Student: The target is a myelin-associated glycoprotein-like protein from Pseudocrenilabrinae: MSFVTVQSVNIMTGIMLLSLLFIPKPSTACPEYSDLFITAPTEMEALSGSCLQIPCSFSAAGPVKFDIRRAVFGVWIKNHSNVNKFPNNEISNSSGTVNIYPMKITGNLKEKNCTTLFSNLTTTYTNTYYFRIMNWPFRATAACDPLKIKIK
The starting binder is this nanobody: QVQLVESGGGLVQAGGSLRLSCAASERTISDYDMGWFRQAPGKEREFVAAIWGFTGITDYADSVKGRFTISRDNNKNTISLQMNSLKPEDTAVYYCAAVYSYYNSRDIEDNLHWGQGTQVTVSS

This is the structural model for those sequences.
């Protein structure tokens, strides 16, 4: 009794359907573990030509310890939280070496206060923002806590 | 896969000076934020000094400010710690450490790299 090619065609069809199961997983914005979280409004609106004060505090955790006896720098990131993949999304930092957007951290970072003044608003600043702490050797982005700002 | 090798430790009298060096295997230490920790017997490892790779900003523990100076030499792929006015309390094993500037502390288990350490002993 010979095997016919009909069974082979069905196997090939099944193989083709299985290839559809290899759809790439979407990137997650919020990793399973995060070493930094912020408490801030999730959405804010402001008028073009004005200023916006962003109330903000943070908590840090993880195996590499945050330590106020070391220098603490804050960083604001636009659009996507992954600074390794998108380093140009860093738009402001508290050291003053990046000052693309007028976001000045006015809170005392050693008191875990990230309160920020966003000045001279224009509609081009409408975006999602993420906060990052650098406190060598500790560093983390609060990827689970996006802040959406709409400028109208 | 950066490897760090410290040198320059030794025995010195109180009030003396030493210069520690840390050589890195990677040619671009400016991509790393680097620094020094120290550990005395029976004590936890404590921060001494750091230098940021991109900005060159430095930071010091209060106990060493004004006495210690951290510097970077990109041509030799090293960082150094000039230690002046040494005290018996500075006696410890000094460890060089490095973190790649763009990574989060948790992203890679090996993100924080340590050297083997160099002994500094300050006699009274």
């Amino acid at each position: 009794m010979s095997f016919v090619t009909v069974q082979s065609v069905n196997i090939m069809t099944g193989i083709m359907l299985l290839s559809l199961l290899f759809i790439p997983k979407p990137s997650t914005a919020c990793p399973e573990y995060s070493d930094l979280f912020i408490t801030a409004p999730t959405e804010m609106e402001a008028l073009s030509g004005s200023c916006l004060q962003i109330p903000c505090s943070f908590s840090a955790a993880g195996p590499v310890k945050f330590d106020i006896r070391r220098a603490v720098f804050g960083v604001w990131i636009k659009n996507h939280s992954n600074v390794n993949k998108f380093p140009n999304n860093e738009i402001s930092n508290s050291s003053g070496t990046v000052n693309i957007y007028p976001m000045k951290i006015t809170g005392n970072l050693k008191e875990k206060n990230c309160t920020t003044l966003f000045s001279n608003l224009t509609t081009t600043y409408t975006n999602t923002y993420y906060f990052r702490i650098m406190n060598w050797p500790f560093r983390a982005t609060a990827a689970c806590d996006p802040l959406k700002i709409k400028i109208k | 896969q950066v490897q760090l090798v410290e040198s320059g430790g030794g025995l010195v009298q109180a009030g003396g000076s030493l210069r520690l060096s840390c050589a890195a295997s990677e040619r671009t230490i400016s991509d790393y934020d680097m620094g020094w920790f120290r550990q005395a017997p029976g004590k936890e490892r404590e921060f001494v000094a750091a230098i940021w790779g991109f900005t060159g900003i430095t930071d010091y523990a209060d106990s060493v400010k004004g006495r210690f100076t951290i510097s970077r030499d990109n041509n030799k792929n090293t960082i150094s710690l000039q230690m002046n006015s040494l005290k018996p309390e500075d006696t410890a094993v000094y460890y060089c450490a490095a973190v790649y500037s763009y990574y989060n502390s948790r992203d890679i288990e090996d993100n924080l790299h340590w050297g083997q350490g160099t002994q500094v002993t300050v006699s009274s």
Where do they meet?

Tutor: Numbering each chain sequentially, target W136 lies against binder D33 in CDR1, F37 and F47 in the framework, A50 and W52 in CDR2, and A97 in CDR3. CDR2 also meets target R70, A71, F73 and T97, while CDR3 runs along the strands carrying target R132 and R139. The structures are modelled, and every verdict on binding is a prediction drawn from them, not a measurement.

Student: What does the first step, V99Q/S105Y/L112W in CDR3, do?

Tutor: Predicted affinity falls sharply, and no reliable binding pose emerges. In the starting design, V99 and L112 rest on target P137, and S105 hydrogen-bonds to the backbone of target R139. All three replacements are larger, so crowding is plausible, but none can be singled out.

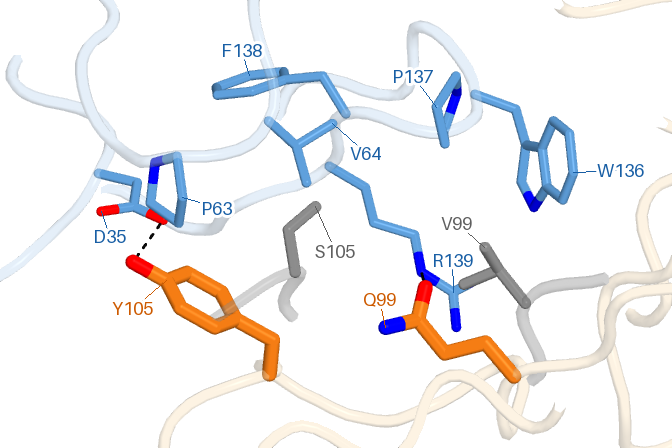
S105Y and V99Q near target V64, P137 and R139, with old side chains gray, new ones orange and target residues blue. Throughout, dashed lines are the polar contacts of just the one model drawn; some don't hold up in repeat predictions, and the text doesn't count them.

Student: And R106F/L112F, again in CDR3?

Tutor: There is a large drop in predicted affinity, with no dependable pose. R106 lies against target Y33 and forms a salt bridge with target D35, which phenylalanine cannot do. A ring at 112 may also fit target P137 less well than leucine.

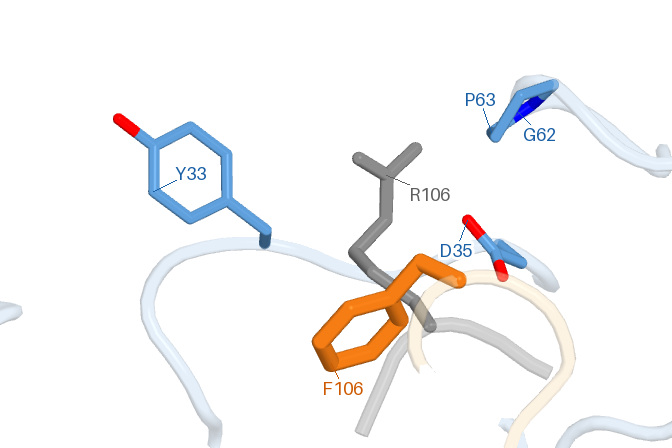
R106F beside target Y33 and D35.

Student: How does Y102S/N104D fare in that loop?

Tutor: Predicted affinity falls steeply. Y102 covers target N84 and P87; serine instead touches target V83 and hydrogen-bonds to N84. At 104, a hydrogen bond to target R132 becomes a salt bridge, and a bond to the target T141 backbone appears. Those gains may not repay the loss of the ring.

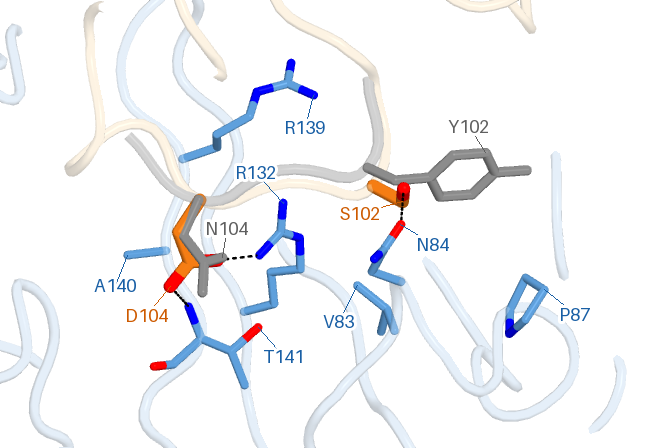
Y102S and N104D among target N84, P87, R132 and T141.

Student: What about M34Y/W52L/Y103E, one change in each CDR?

Tutor: Predicted affinity falls a long way, and the pose becomes uncertain. M34 only grazes target W136, but W52 sits against both F73 and W136 of the target, and leucine offers them less surface. Y103 contacts target N84 and bonds through its backbone to target R132. Any of the changes could be responsible.

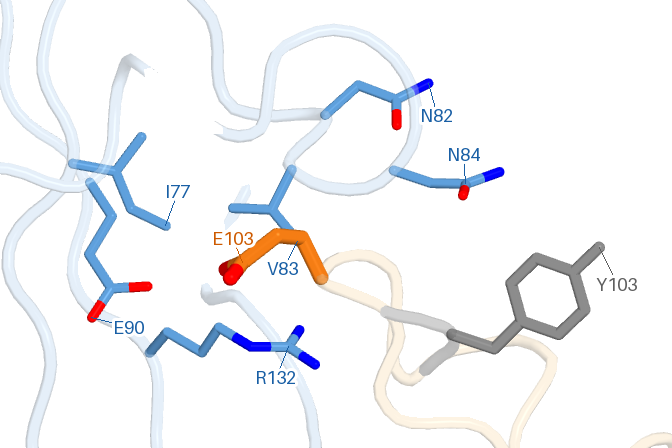
Y103E near target N84 and R132, with the variant laid onto the earlier design's pose.

Student: What happens with G35Q in CDR1 and Y100I in CDR3?

Tutor: A steep fall in predicted affinity. Position 100 stays marginal, brushing target N84. Glutamine presses on target W136, which glycine hardly reaches, while binder D33 loses its hold on W136 and binder F37 leaves target P137. Despite gains elsewhere, this suggests that the added side chain disturbs the tryptophan's seat.

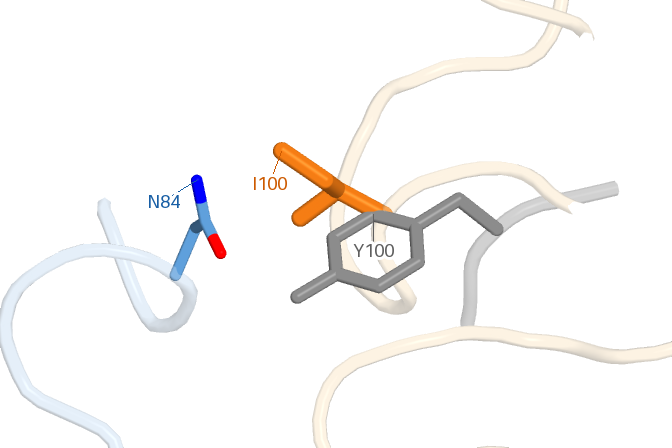
Y100I beside target N84.

Student: Then I57Y in CDR2 with V99D in CDR3?

Tutor: Predicted affinity falls. Tyrosine keeps the contact with target F73 and adds A71. Aspartate trades valine's packing on target P137 and R139 for a hydrogen bond to W136 and a salt bridge with R139. Binder D33, however, loses its backbone bond to W136. The new polar contacts may not cover the cost of stripping water from a charge.

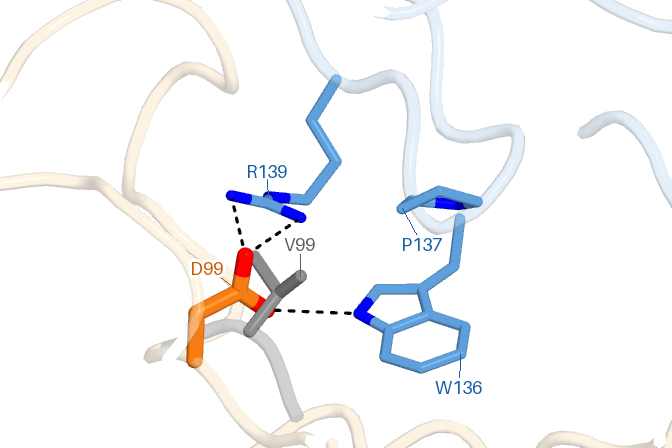
V99D with target W136, P137 and R139.

Student: What comes of T55V in CDR2 plus Y103A/N111F in CDR3?

Tutor: Predicted affinity drops heavily, and the model settles on no convincing pose. T55, which touches target T97, loses its hydroxyl, and Y103 loses the ring that meets target N84. N111 has no stable contact to lose. The contacts do not reveal which change matters.

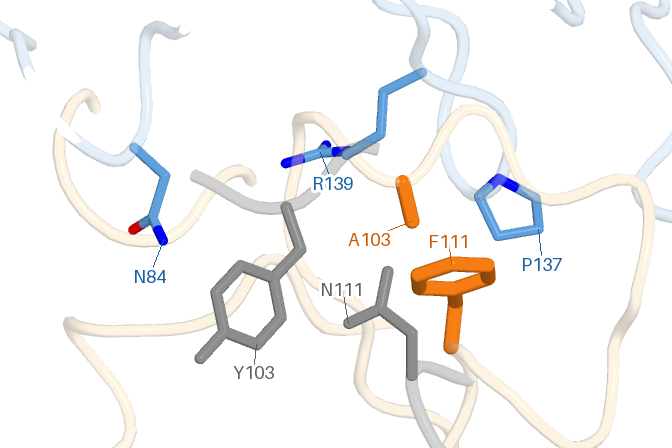
Y103A and N111F near target N84, P137 and R139, with the variant overlaid on the earlier design's pose.

Student: And the CDR3 neighbours Y103V/N104D?

Tutor: Predicted affinity is much lower. Valine gives up the packing on target N84, although its backbone bonds to target R132 and R139. D104 again forms a salt bridge with R132, while binder L112 slips off target P137. That bridge is evidently no guarantee of a better design.

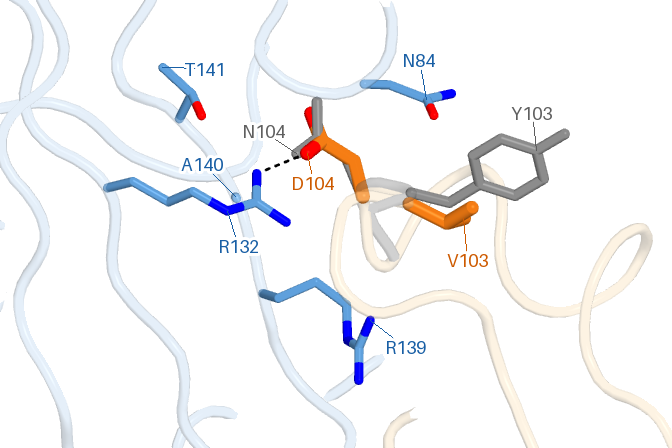
Y103V and N104D near target N84, R132 and R139.

Student: What is the result of A50D in CDR2 with L112N in CDR3?

Tutor: Predicted affinity plunges, leaving no trustworthy pose. A50 touches target W136 and L112 touches target P137. Both changes put polar groups against nonpolar rings, which probably make poor substitutes for water.

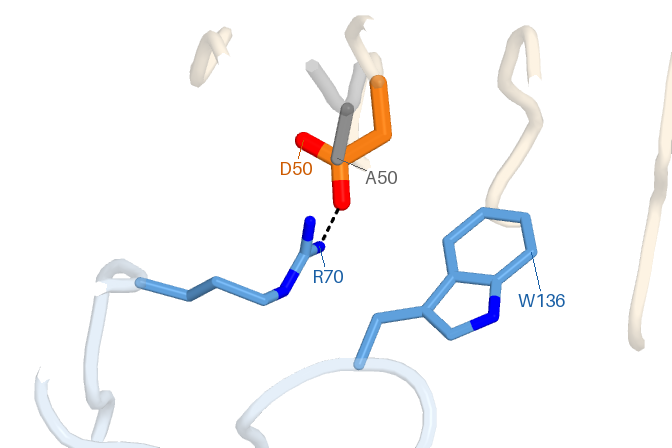
A50D near target R70 and W136.

Student: How about G35Y/D59W/R106N, across the CDRs?

Tutor: The fall in predicted affinity is large, again without a credible pose. Tyrosine adds bulk next to target W136. Tryptophan removes the carboxylate of D59, a residue that lies against target R70 and bonds to the target A71 backbone. Asparagine cannot keep the salt bridge with target D35. Each is a possible cause.

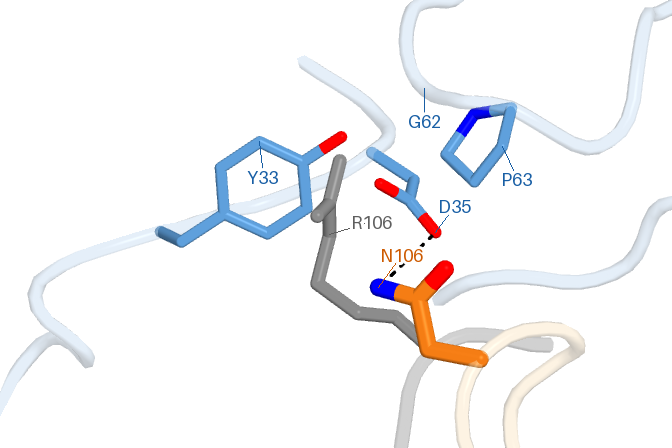
R106N beside target Y33 and D35.

Student: What does Y100K/I108V do in CDR3?

Tutor: Predicted affinity rises, making this the best design so far. Y100 only skims target N84 and R139, whereas K100 bonds to R139 through its backbone. Binder Y103 and S105 also gain bonds to R139, although binder D33 loses its salt bridge with it. Position 108 has no lasting contact before or after. Perhaps the loop now lies better along the target strand, but neither change is tested alone.

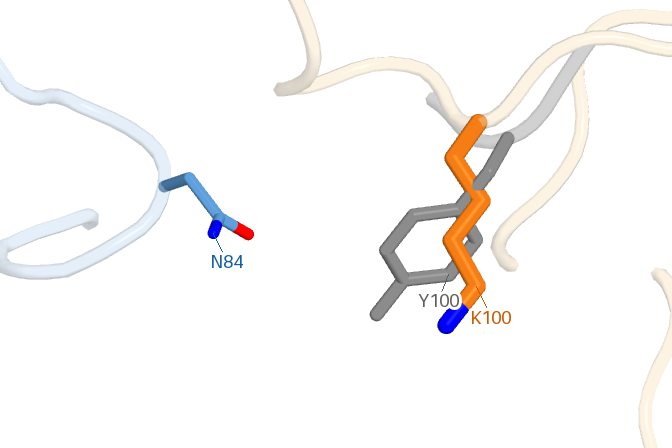
Y100K beside target N84.

Student: Building on that, what about W52F in CDR2 with D107N in CDR3?

Tutor: Predicted affinity falls sharply. Phenylalanine still contacts target F73 and W136, and neither residue at 107 holds the target steadily. Binder N104 leaves target A140 and binder S105 loses a bond to R139, while binder R106 gains one to the target Y33 backbone. CDR3 may shift, though these differences hardly explain so large a fall.

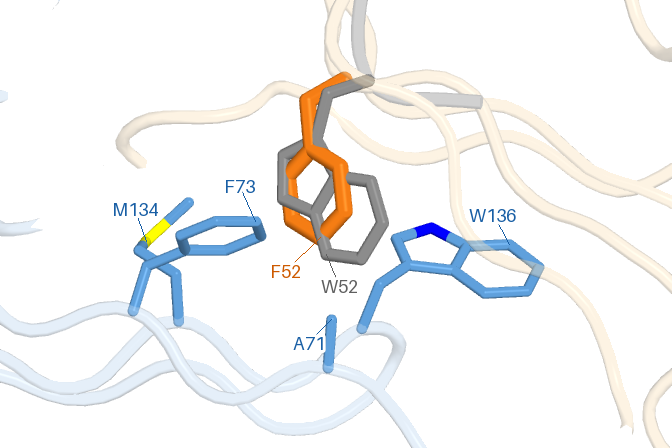
W52F between target F73 and W136.

Student: And A50I in CDR2 with L112A in CDR3?

Tutor: It brings a large loss of predicted affinity. Isoleucine still touches target W136, but alanine no longer reaches target P137. Binder D33 loses W136 and binder F37 loses P137, although D33 regains its salt bridge with target R139. Extra bulk on one side and a gap on the other may unseat this target loop.

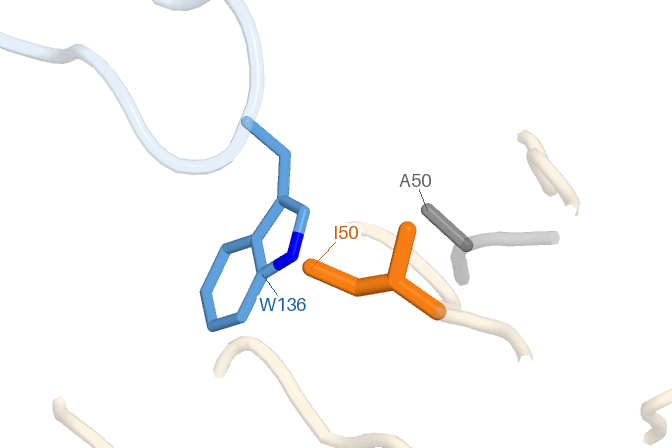
A50I against target W136.

Student: What follows from G53S in CDR2 with Y103G/N104D in CDR3?

Tutor: Predicted affinity rises, and this becomes the best design so far. Position 53 makes no steady contact either way. Glycine keeps the backbone bond to target R132 but gives up target N84 and the bond to R139. D104 merely grazes R139, losing asparagine's contacts with target R132, A140 and T141. With contacts disappearing, the gain is unexplained; glycine may let the loop adopt a less strained shape.

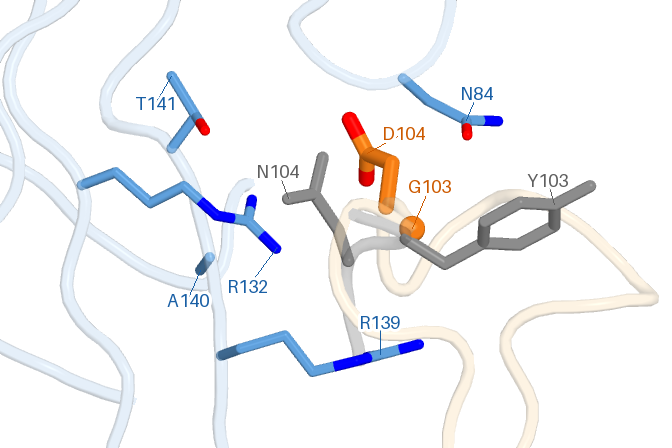
Y103G and N104D near target N84, R132 and R139.

Student: From there, how does W52F in CDR2 with R106Y in CDR3 do?

Tutor: Predicted affinity rises, so both changes are carried forward. F52 keeps tryptophan's partners, target F73 and W136. In the preceding design R106 touches target P31 and Y33 with no salt bridge to D35, so there may be little cost in losing its charge. Tyrosine rests on Y33, ring against ring, and binder D104 now reaches target A140 and the T141 backbone. W52F also appears in a step that falls, so its company seems to matter.

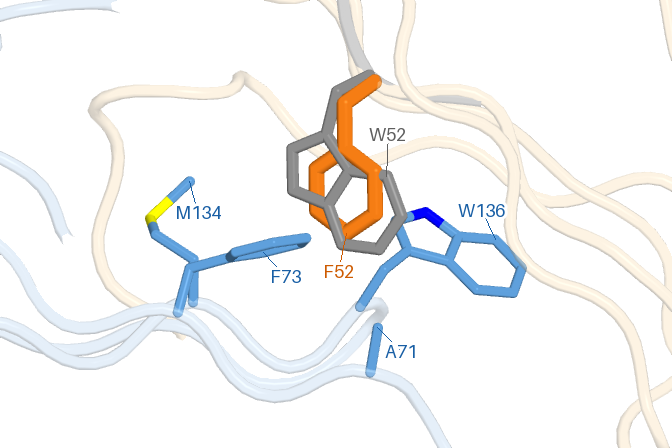
W52F with target F73, M134 and W136.

Student: What about F52W in CDR2 with G103I in CDR3?

Tutor: Predicted affinity falls. Tryptophan meets the same target F73 and W136. Isoleucine packs on target N84, and the backbone bond at 103 switches from target R132 to R139. A branched residue may restrict the loop, but the return to tryptophan could contribute too.

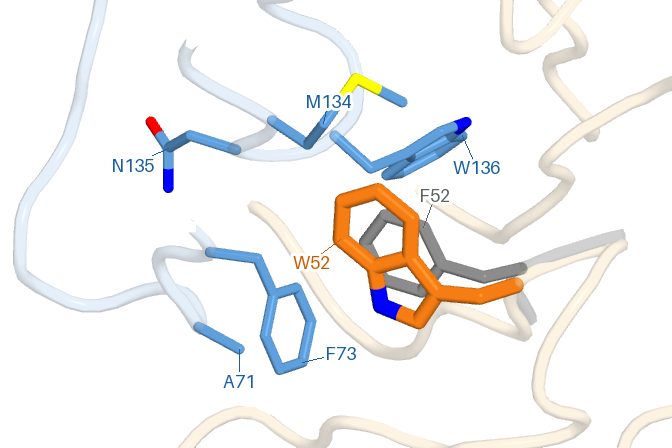
F52W near target F73 and W136.

Student: Which design is best overall?

Tutor: The one carrying W52F/G53S/Y100K/Y103G/N104D/R106Y/I108V, with a confidently modelled interface and predicted affinity far above the start: QVQLVESGGGLVQAGGSLRLSCAASERTISDYDMGWFRQAPGKEREFVAAIFSFTGITDYADSVKGRFTISRDNNKNTISLQMNSLKPEDTAVYYCAAVKSYGDSYDVEDNLHWGQGTQVTVSS

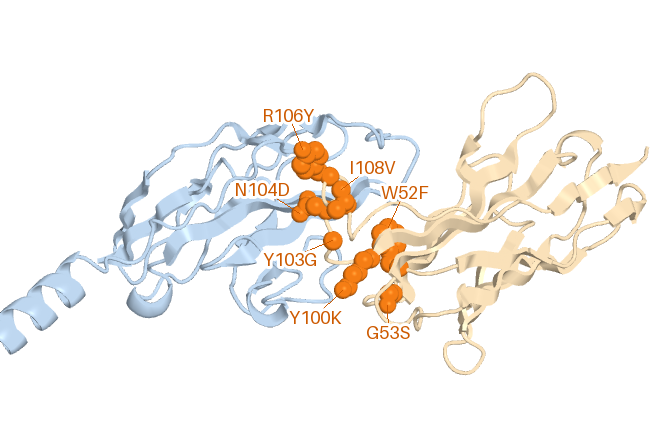
The whole final complex, target pale blue and binder pale orange, with side chains that differ from the start as orange spheres.

Student: So what does this target want from a binder?

Tutor: The predictions favor a snug, largely nonpolar seat for target W136 and P137: aromatic F37, F47 and F52, small A50 and A97, glycine at 35 and leucine at 112, with D33 bonding to W136 through its backbone. In CDR2, I57 covers target F73, and D59 bonds to the target A71 backbone.

Along CDR3 they favor backbone hydrogen bonds, from K100 and D110 to target R139 and from S101 and G103 to target R132. Tyrosines at 102 and 106 cover target P87 and Y33, and small, polar S105 bonds to target D35. Aspartate at 104 pairs with target R132, but improves the prediction only in the company of G103 and S53.

They argue against bulk or charge at 50, bulk at 35, and replacing V99, Y102 or L112, although these lessons all come from combined changes. An added salt bridge is not enough to justify a change that disturbs the packing around it.